This site on a HEPN domain-containing protein from Ignicoccus poses a mixed chemical problem: its largely helical surface sets acidic side chains and lysines beside exposed nonpolar groups, so a binder has to accommodate both charges while covering hydrocarbon. None of the antibody Fv designs here has been made or assayed, and all structures and binding outcomes are computed.

Target sequence: MDAWRKTAEEYLWMADILSTMGRYSGALLLLCHAYDVCMKWRNGDQDKTPFKYVPKECPTLIFPSGDETPEDLVTLDHVIEMSAKVKKCLGLQ

Starting Fv: VH: QVQLQQPGSELVRPGASVKLSCKASGYISRIFSIHWVKQRPGQGLEWIGNIDPDDGDTNYNEKFKRKATLTVDTSSNTAYMELSSLTSEDSAVYFCTVTTLNYWGQGTSVTVSS VL: DVVMTQTPLSLPVSLGDQASISCRSSQSYTGLLGYPVLHWYLQKPGQSPKLLIYKATERASGVPDRFSGSGSGTDFTLKISRVEAEDLGVYFCSQYYESRATFGGGTKLEIK

Co-folded model of the target and the binder:
């Protein structure tokens, strides 16, 4: 299960890079995956079904809404708040 | 668009407790924490703490750690703050706010009176 | 904890004057998604704070262009190019960092 924690950490680092480039939708996608993997690590759950342990907004915000894309909809606020959840799960905060 | 609904006022006695509500109209995002802020008459804003609506986890300003208890009921989209052992120092307006403090409720005026 | 220092505490003006309010934070960006976020608010008597400037420089919806925010790092400024009667009230800055918020002490914009 250490590989699960390491995977979540890697997604968090990649999200940080995308966020510094202003690519918030990509950052959020990675943070949602990081949280899911981290929660699977904490629960000892090796189920590979994506997004088992995420806020319901994660699957919603990665798809278009009408004529708006995730790039139009996802803001730095989403990234900051989701990153706080991931860091808490990983024990980094 | 989030709108936060709070009762206008509460009159309570010293030593009692009060439970304040903050109901989100429409959809509530589990990504965004819910924050509470105190403002005494003619005074500035003090951050009390927050609650994560996804798992109920809380962060408190140390000043309020023994005063306030934050909870959330996701089925009703309502956050609560309980203030205990009320004194005149607790007479204030209490706001709820979400996101990075972008959207604010109208506040509940709490008056602690003998 | 982040410390927010807001100046001045009181800013008497005549209508049509330019006004400038300053906030200084003890905290700047620290990496790994540790973004401090600075907002400006106006609070009129009996009302909740209303967001004026999001993320230091972006005017909130419906906010007139006579309001502008500037600054980065730890030093931030709110400017009002021509003060109008509806602009009177108390201005606050906030900083959101690591799931915590702190507020400046407020600036009362009032008529001379």
């Amino acid at each position: 299960m250490d590989a699960w924690r390491k995977t979540a950490e890697e997604y968090l680092w990649m999200a940080d890079i995308l966020s510094t480039m202003g690519r918030y939708s990509g950052a959020l996608l990675l943070l949602c995956h990081a949280y899911d993997v981290c929660m699977k690590w904490r629960n000892g759950d090796q189920d590979k079904t994506p997004f088992k342990y995420v806020p319901k907004e994660c699957p919603t915000l990665i798809f278009p809404s009408g004529d708006e894309t995730p790039e139009d909809l996802v803001t730095l606020d989403h990234v900051i708040e989701m990153s706080a959840k991931v860091k808490k799960c990983l024990g980094l905060q | 668009q989030v709108q936060l609904q709070q009762p206008g006022s509460e009159l309570v006695r010293p030593g009692a407790s009060v439970k304040l509500s903050c109901k989100a109209s429409g959809y509530i995002s589990r990504i965004f924490s819910i924050h509470w802020v105190k403002q005494r008459p003619g005074q500035g804003l003090e951050w009390i703490g927050n609650i994560d609506p996804d798992d109920g986890d809380t962060n408190y300003n140390e000043k309020f750690k023994r005063k306030a208890t934050l909870t959330v009921d996701t089925s009703s989209n309502t956050a609560y703050m309980e203030l205990s052992s009320l004194t005149s120092e607790d007479s204030a307006v209490y706001f709820c706010t979400v996101t990075t403090l972008n959207y604010w409720g109208q506040g509940t005026s709490v008056t602690v009176s003998s | 904890d982040v410390v927010m220092t807001q100046t001045p505490l009181s800013l008497p003006v005549s209508l049509g004057d330019q006004a400038s309010i300053s906030c200084r934070s003890s905290q700047s960006y620290t990496g790994l998604l540790g973004y401090p976020v600075l907002h400006w608010y106006l609070q009129k008597p009996g009302q909740s704070p209303k967001l004026l400037i999001y993320k230091a420089t972006e005017r909130a919806s419906g906010v007139p262009d006579r309001f502008s925010g500037s600054g980065s790092g730890t030093d931030f400024t709110l400017k009002i190019s021509r003060v109008e009667a509806e602009d009177l009230g108390v201005y606050f800055c906030s900083q959101y960092y690591e799931s915590r918020a702190t507020f400046g002490g407020g600036t009362k914009l009032e008529i001379k």

Numbering is sequential along each chain. Binder residues are marked VH or VL, and unmarked residues are the target's. Each mutant is built on and compared with the baseline, the best design so far, and its changes are dropped unless stated otherwise.

Combining VH F32->L in CDR-H1 with VH D57->Q in CDR-H2 makes predicted affinity far lower. Originally, the phenyl ring lies against D77, H78 and E81, and the aspartate forms a salt bridge with K88. The mutant cannot be placed reliably, and losing either ring or charge could be responsible.

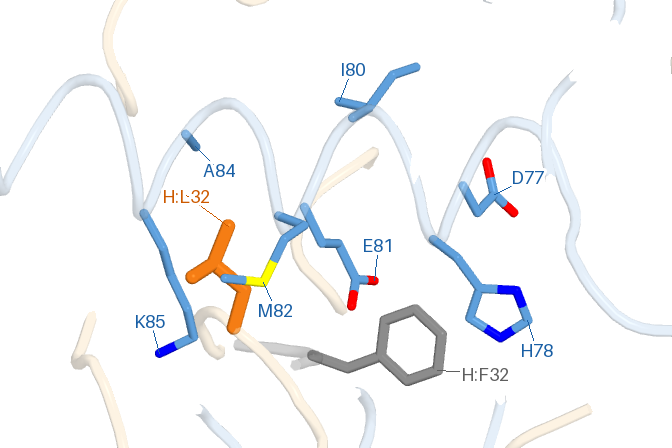
VH F32->L near D77, H78 and E81, with the old side chain gray, the new one orange and target residues blue. These views use one predicted model apiece and draw its polar contacts as dashes; some don't hold up in repeat predictions, and the text doesn't count them.

With VH D54->R in CDR-H2, the modelled interface deteriorates sharply. The aspartate rests against P55, while the arginine's contacts are uncertain. A long cation may be poorly suited to a loop that faces K85 and K88.

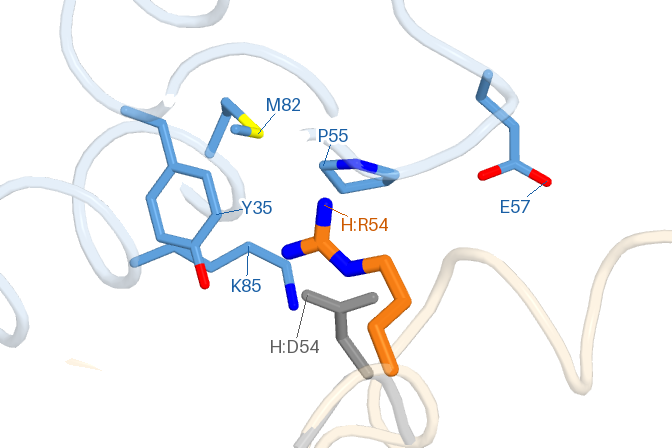
VH D54->R, overlaid on the baseline pose near P55 and K85.

The CDR-L1 mutant carrying VL L32->W and VL L33->E is expected to be a much weaker binder. In the baseline, VL L32 covers L12 and W13, and VL L33 meets D16, L31 and S83. No dependable arrangement emerges, but added bulk and an acid beside D16 are both plausible liabilities.

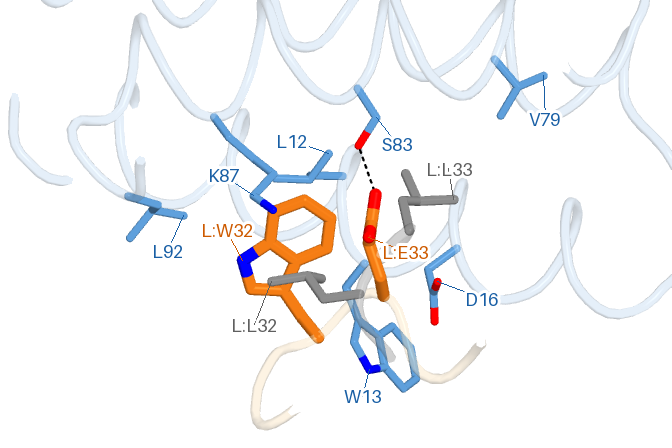
VL L32->W and VL L33->E near L12, W13, D16 and S83.

VH D52->E in CDR-H2 gives far lower predicted affinity. The aspartate pairs with K85, and the mutant's binding mode is unresolved. Because glutamate keeps the charge and adds only a methylene, reach appears to matter here.

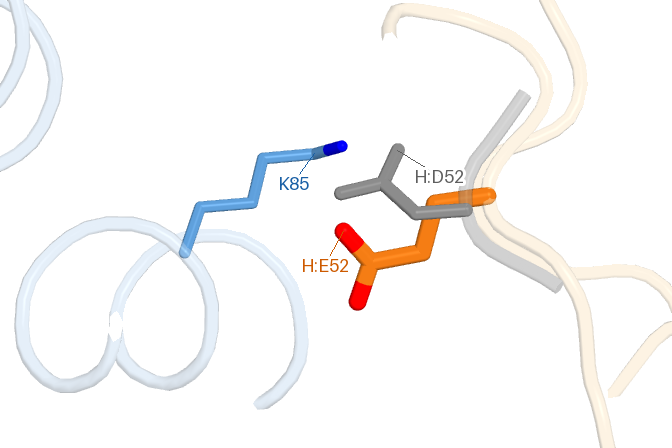
VH D52->E, overlaid on the baseline pose beside K85.

With VH I28->M and VH I31->V in CDR-H1, the modelled interface deteriorates. Methionine reaches E57, T60 and L61, where its predecessor only grazes E57. Valine, however, retains E57 while losing P55, H78, E81 and M82, and VH Y27 and VH S29 no longer rest on E57. These losses may outweigh the added reach.

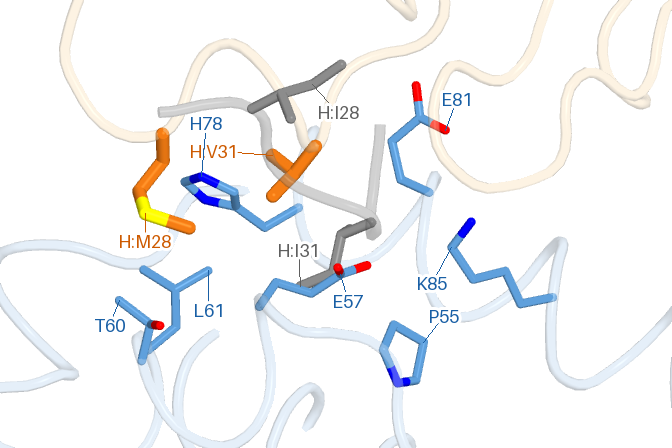
VH I28->M and VH I31->V among P55, E57, T60, L61 and H78.

VL Y35->Q in CDR-L1 is expected to yield a much weaker binder. The tyrosine hydrogen-bonds to S19, whereas the glutamine cannot be located with confidence. Glutamine can also form hydrogen bonds, so the missing feature may be the ring's nonpolar surface.

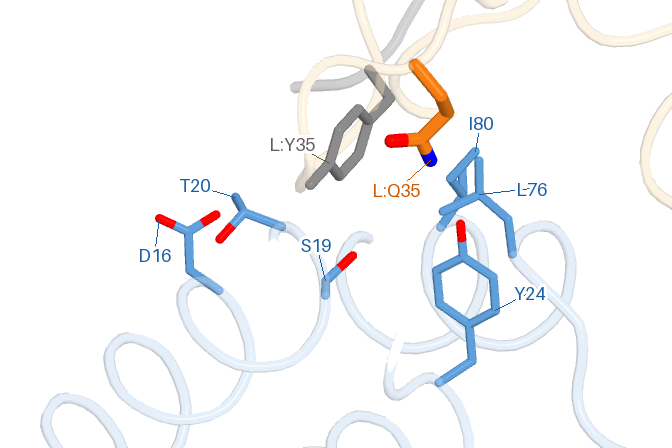
VL Y35->Q, overlaid on the baseline pose near S19 and I80.

Pairing VH D54->S in CDR-H2 with VL E98->D in CDR-L3 leaves predicted affinity about the same. Serine preserves the contact with P55, and the shorter VL acid keeps the K87 salt bridge while adding packing and a backbone hydrogen bond to Q93. The additions bring no net benefit, and the baseline stands.

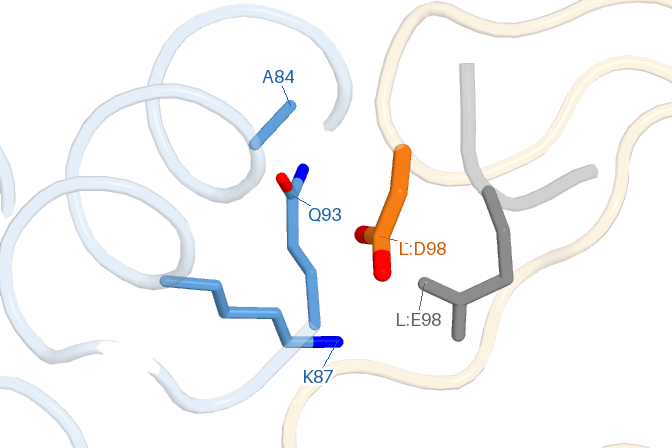
VL E98->D near A84, K87 and Q93.

The modelled interface deteriorates greatly with VL Y96->W in CDR-L3. Tyrosine lies across I80 and E81 and hydrogen-bonds to the latter. The mutant has no trustworthy placement, but the larger indole, lacking a hydroxyl, probably cannot reproduce this fit.

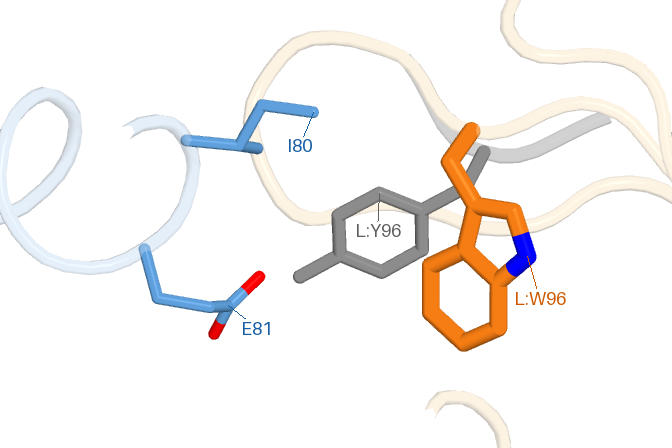
VL Y96->W, overlaid on the baseline pose at I80 and E81.

For VL L32->Q in CDR-L1 together with VL E98->K in CDR-L3, predicted affinity is lower. Glutamine gives up the leucine's contacts with L12, W13 and K87 and finds no lasting partner. Lysine loses the K87 salt bridge and instead hydrogen-bonds to the Q93 backbone. Lost hydrophobic cover and charge reversal could each contribute.

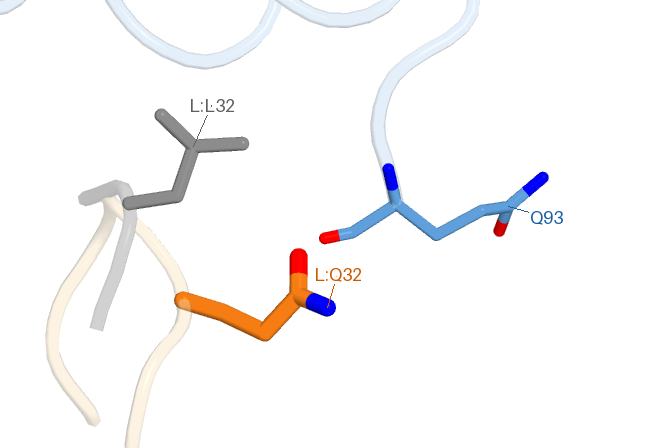
VL L32->Q, with Q93 drawn and the baseline binder overlaid on the mutant pose.

A mutant with VL V37->D in CDR-L1 and VL S99->T in CDR-L3 is expected to be a far weaker binder. The valine sits against I80 and the serine just brushes A84, but the new contacts are undetermined. Burying a carboxylate against I80 is a likely cost, although the changes are not separated.

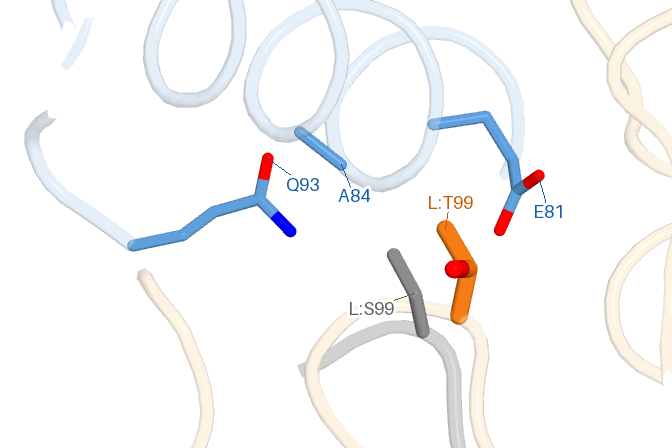
VL S99->T near E81, A84 and Q93.

When VH I31->Y in CDR-H1 accompanies VL L32->H in CDR-L1, the modelled interface deteriorates. Tyrosine trades P55 for K85 and hydrogen-bonds to the backbone of H78 and M82, but VH Y27, VH S29 and VH R30 lose interactions with E57. Histidine keeps W13 while losing L12 and K87. The new bonds apparently do not offset the disturbance to these loops.

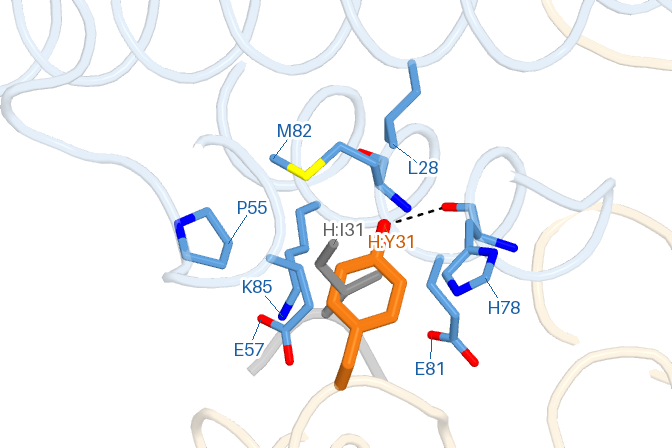
VH I31->Y among P55, E57, H78, M82 and K85.

VH S33->V in CDR-H1 plus VH D52->Y in CDR-H2 makes predicted affinity much lower. In the baseline, the serine's backbone bonds to E81 and the aspartate pairs with K85. The mutant's geometry is unclear, but tyrosine cannot form that salt bridge, and valine's branching may crowd the backbone bond.

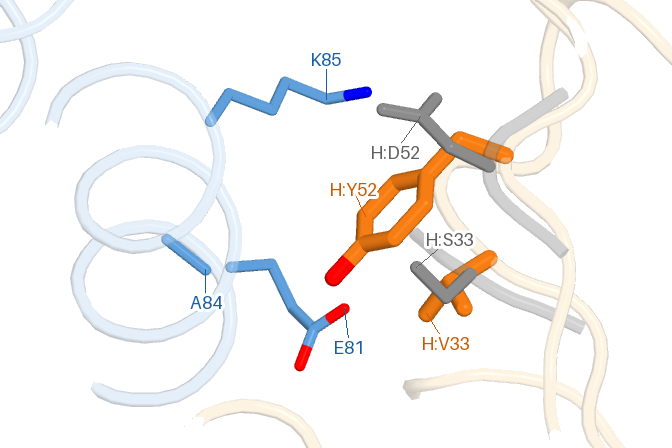
VH S33->V and VH D52->Y, overlaid on the baseline pose near E81, A84 and K85.

With VL Y35->L in CDR-L1 and VL E98->D in CDR-L3, the Fv is expected to be a stronger binder. Leucine exchanges the S19 hydrogen bond for nonpolar contact with I80, while aspartate holds K87 and also meets Q93. Given the earlier glutamine result, VL position 35 seems to favor hydrophobic character, though neither change is tested alone. Both enter the baseline.

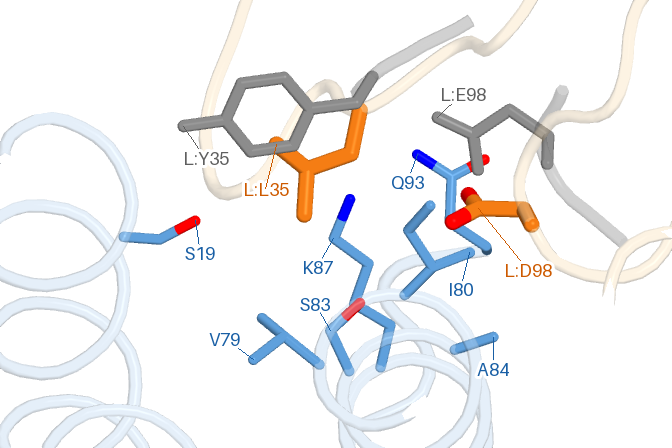
VL Y35->L and VL E98->D near S19, I80, K87 and Q93.

VH T99->G in CDR-H3 improves the modelled interface. Threonine's contact with D77 disappears and glycine only skims E81, while elsewhere VH D55 gains a hydrogen bond to the target's Y35. The local contacts do not explain the gain, though removing the side chain may let the loops settle differently. The change is carried forward.

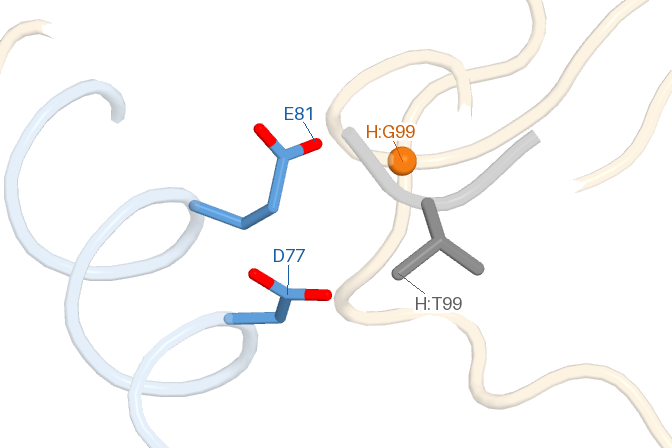
VH T99->G beside D77 and E81.

After VH R30->W in CDR-H1 and VL L33->V in CDR-L1, predicted affinity is far lower. Tryptophan removes a positive charge near K56 and keeps the backbone bond to E57, but VH Y27 releases E57 and VH I31 loses H78. The shorter valine no longer reaches L12, and its backbone bonds to S83 in place of K87. Either loop could account for the decline.

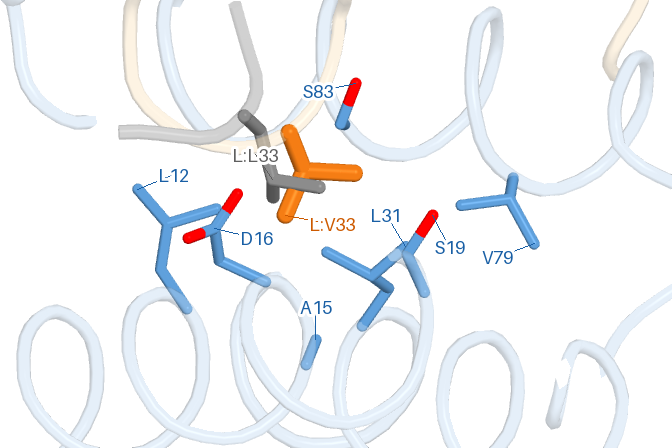
VL L33->V among L12, A15, D16 and S83.

The CDR-L3 mutant VL Y97->D is expected to be a weaker binder. Tyrosine makes only marginal contact with K87, and aspartate makes none that persists. Yet VL L32 loses its hold on L12, W13 and K87, suggesting that the ring helps position CDR-L1.

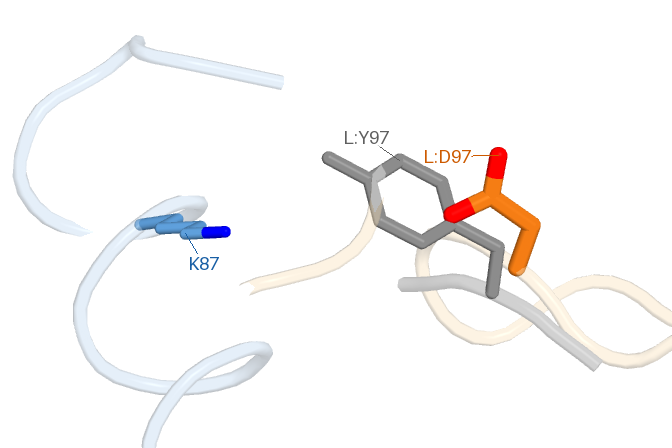
VL Y97->D beside K87.

With VL V37->L in CDR-L1, the modelled interface deteriorates severely. Leucine still meets I80, but VH contacts rearrange: some form, while the hydrogen bonds from VH Y27 to E57 and from VH D55 to the target's Y35 break. Extra bulk at I80 may shift the whole Fv.

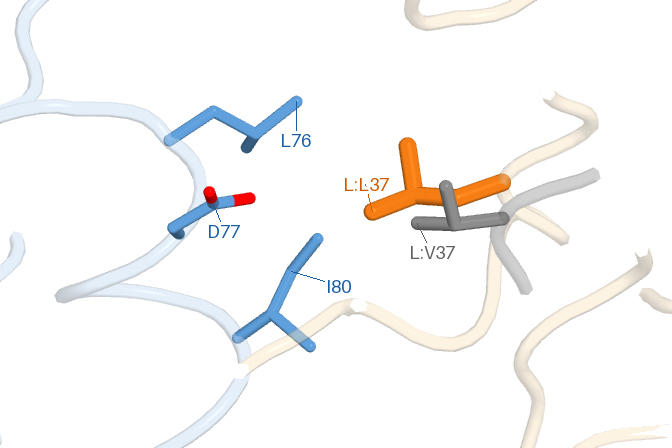
VL V37->L near L76, D77 and I80.

For VH R30->H in CDR-H1 with VL S99->Y in CDR-L3, predicted affinity is higher. Histidine, mostly neutral, lies against K56 and E57 and retains the backbone bond to E57, plausibly relieving arginine's repulsion of K56. Tyrosine covers A84 and K85, where serine scarcely reaches A84. Their separate contributions are unknown, and both are kept.

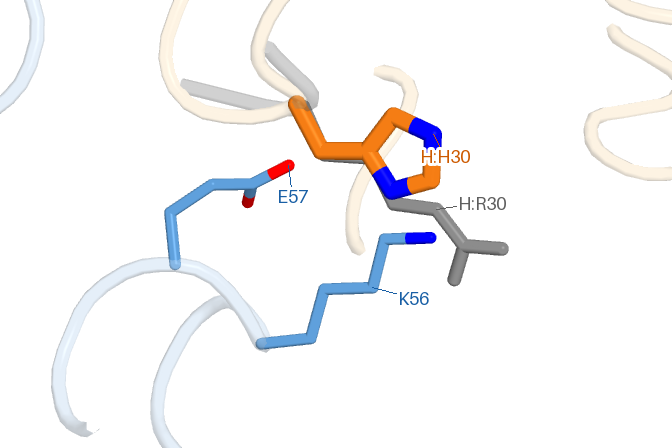
VH R30->H beside K56 and E57.

The best design overall thus carries VH R30->H, VH T99->G, VL Y35->L, VL E98->D and VL S99->Y. Its interface is modelled with confidence, and its predicted affinity is far higher than that of the starting Fv.

Final Fv: VH: QVQLQQPGSELVRPGASVKLSCKASGYISHIFSIHWVKQRPGQGLEWIGNIDPDDGDTNYNEKFKRKATLTVDTSSNTAYMELSSLTSEDSAVYFCTVGTLNYWGQGTSVTVSS VL: DVVMTQTPLSLPVSLGDQASISCRSSQSYTGLLGLPVLHWYLQKPGQSPKLLIYKATERASGVPDRFSGSGSGTDFTLKISRVEAEDLGVYFCSQYYDYRATFGGGTKLEIK

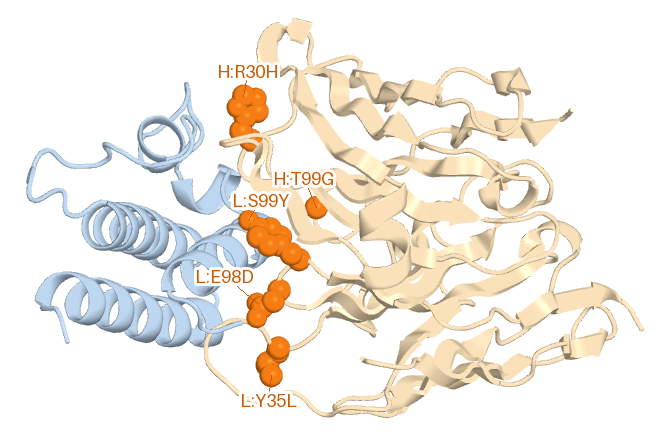
The final complex, with the target pale blue, the binder pale orange and side chains that differ from the start as orange spheres.

The predictions favor a binder that meets this target's lysines with short acids: VH D52, VH D54 and VH D55 at K85, VH D57 at K88, and VL D98 at K87. The target's acids take hydrogen bonds from neutral partners, with VH Y27 at E57, VH T100, VH N102 and VL Y54 at D77, and VH S33 and VL Y96 at E81. Closely fitted nonpolar side chains supply much of the rest: VH I31 and VH F32 around H78, VL L32 and VL L33 around L12, and the small VL V37 at I80.

The models also favor glycine at VH 99 and a supporting ring at VL 97 and, on the evidence of paired changes, leucine at VL 35, histidine at VH 30 and tyrosine at VL 99. They disfavor a longer side chain at VH 52, arginine at VH 54, glutamine at VL 35 and extra bulk at VL 37 or VL 96. Polar replacements at VL 32, VL 33 and VL 37 and charge reversal at VL 98 are probably also best avoided, although each appears only alongside another change.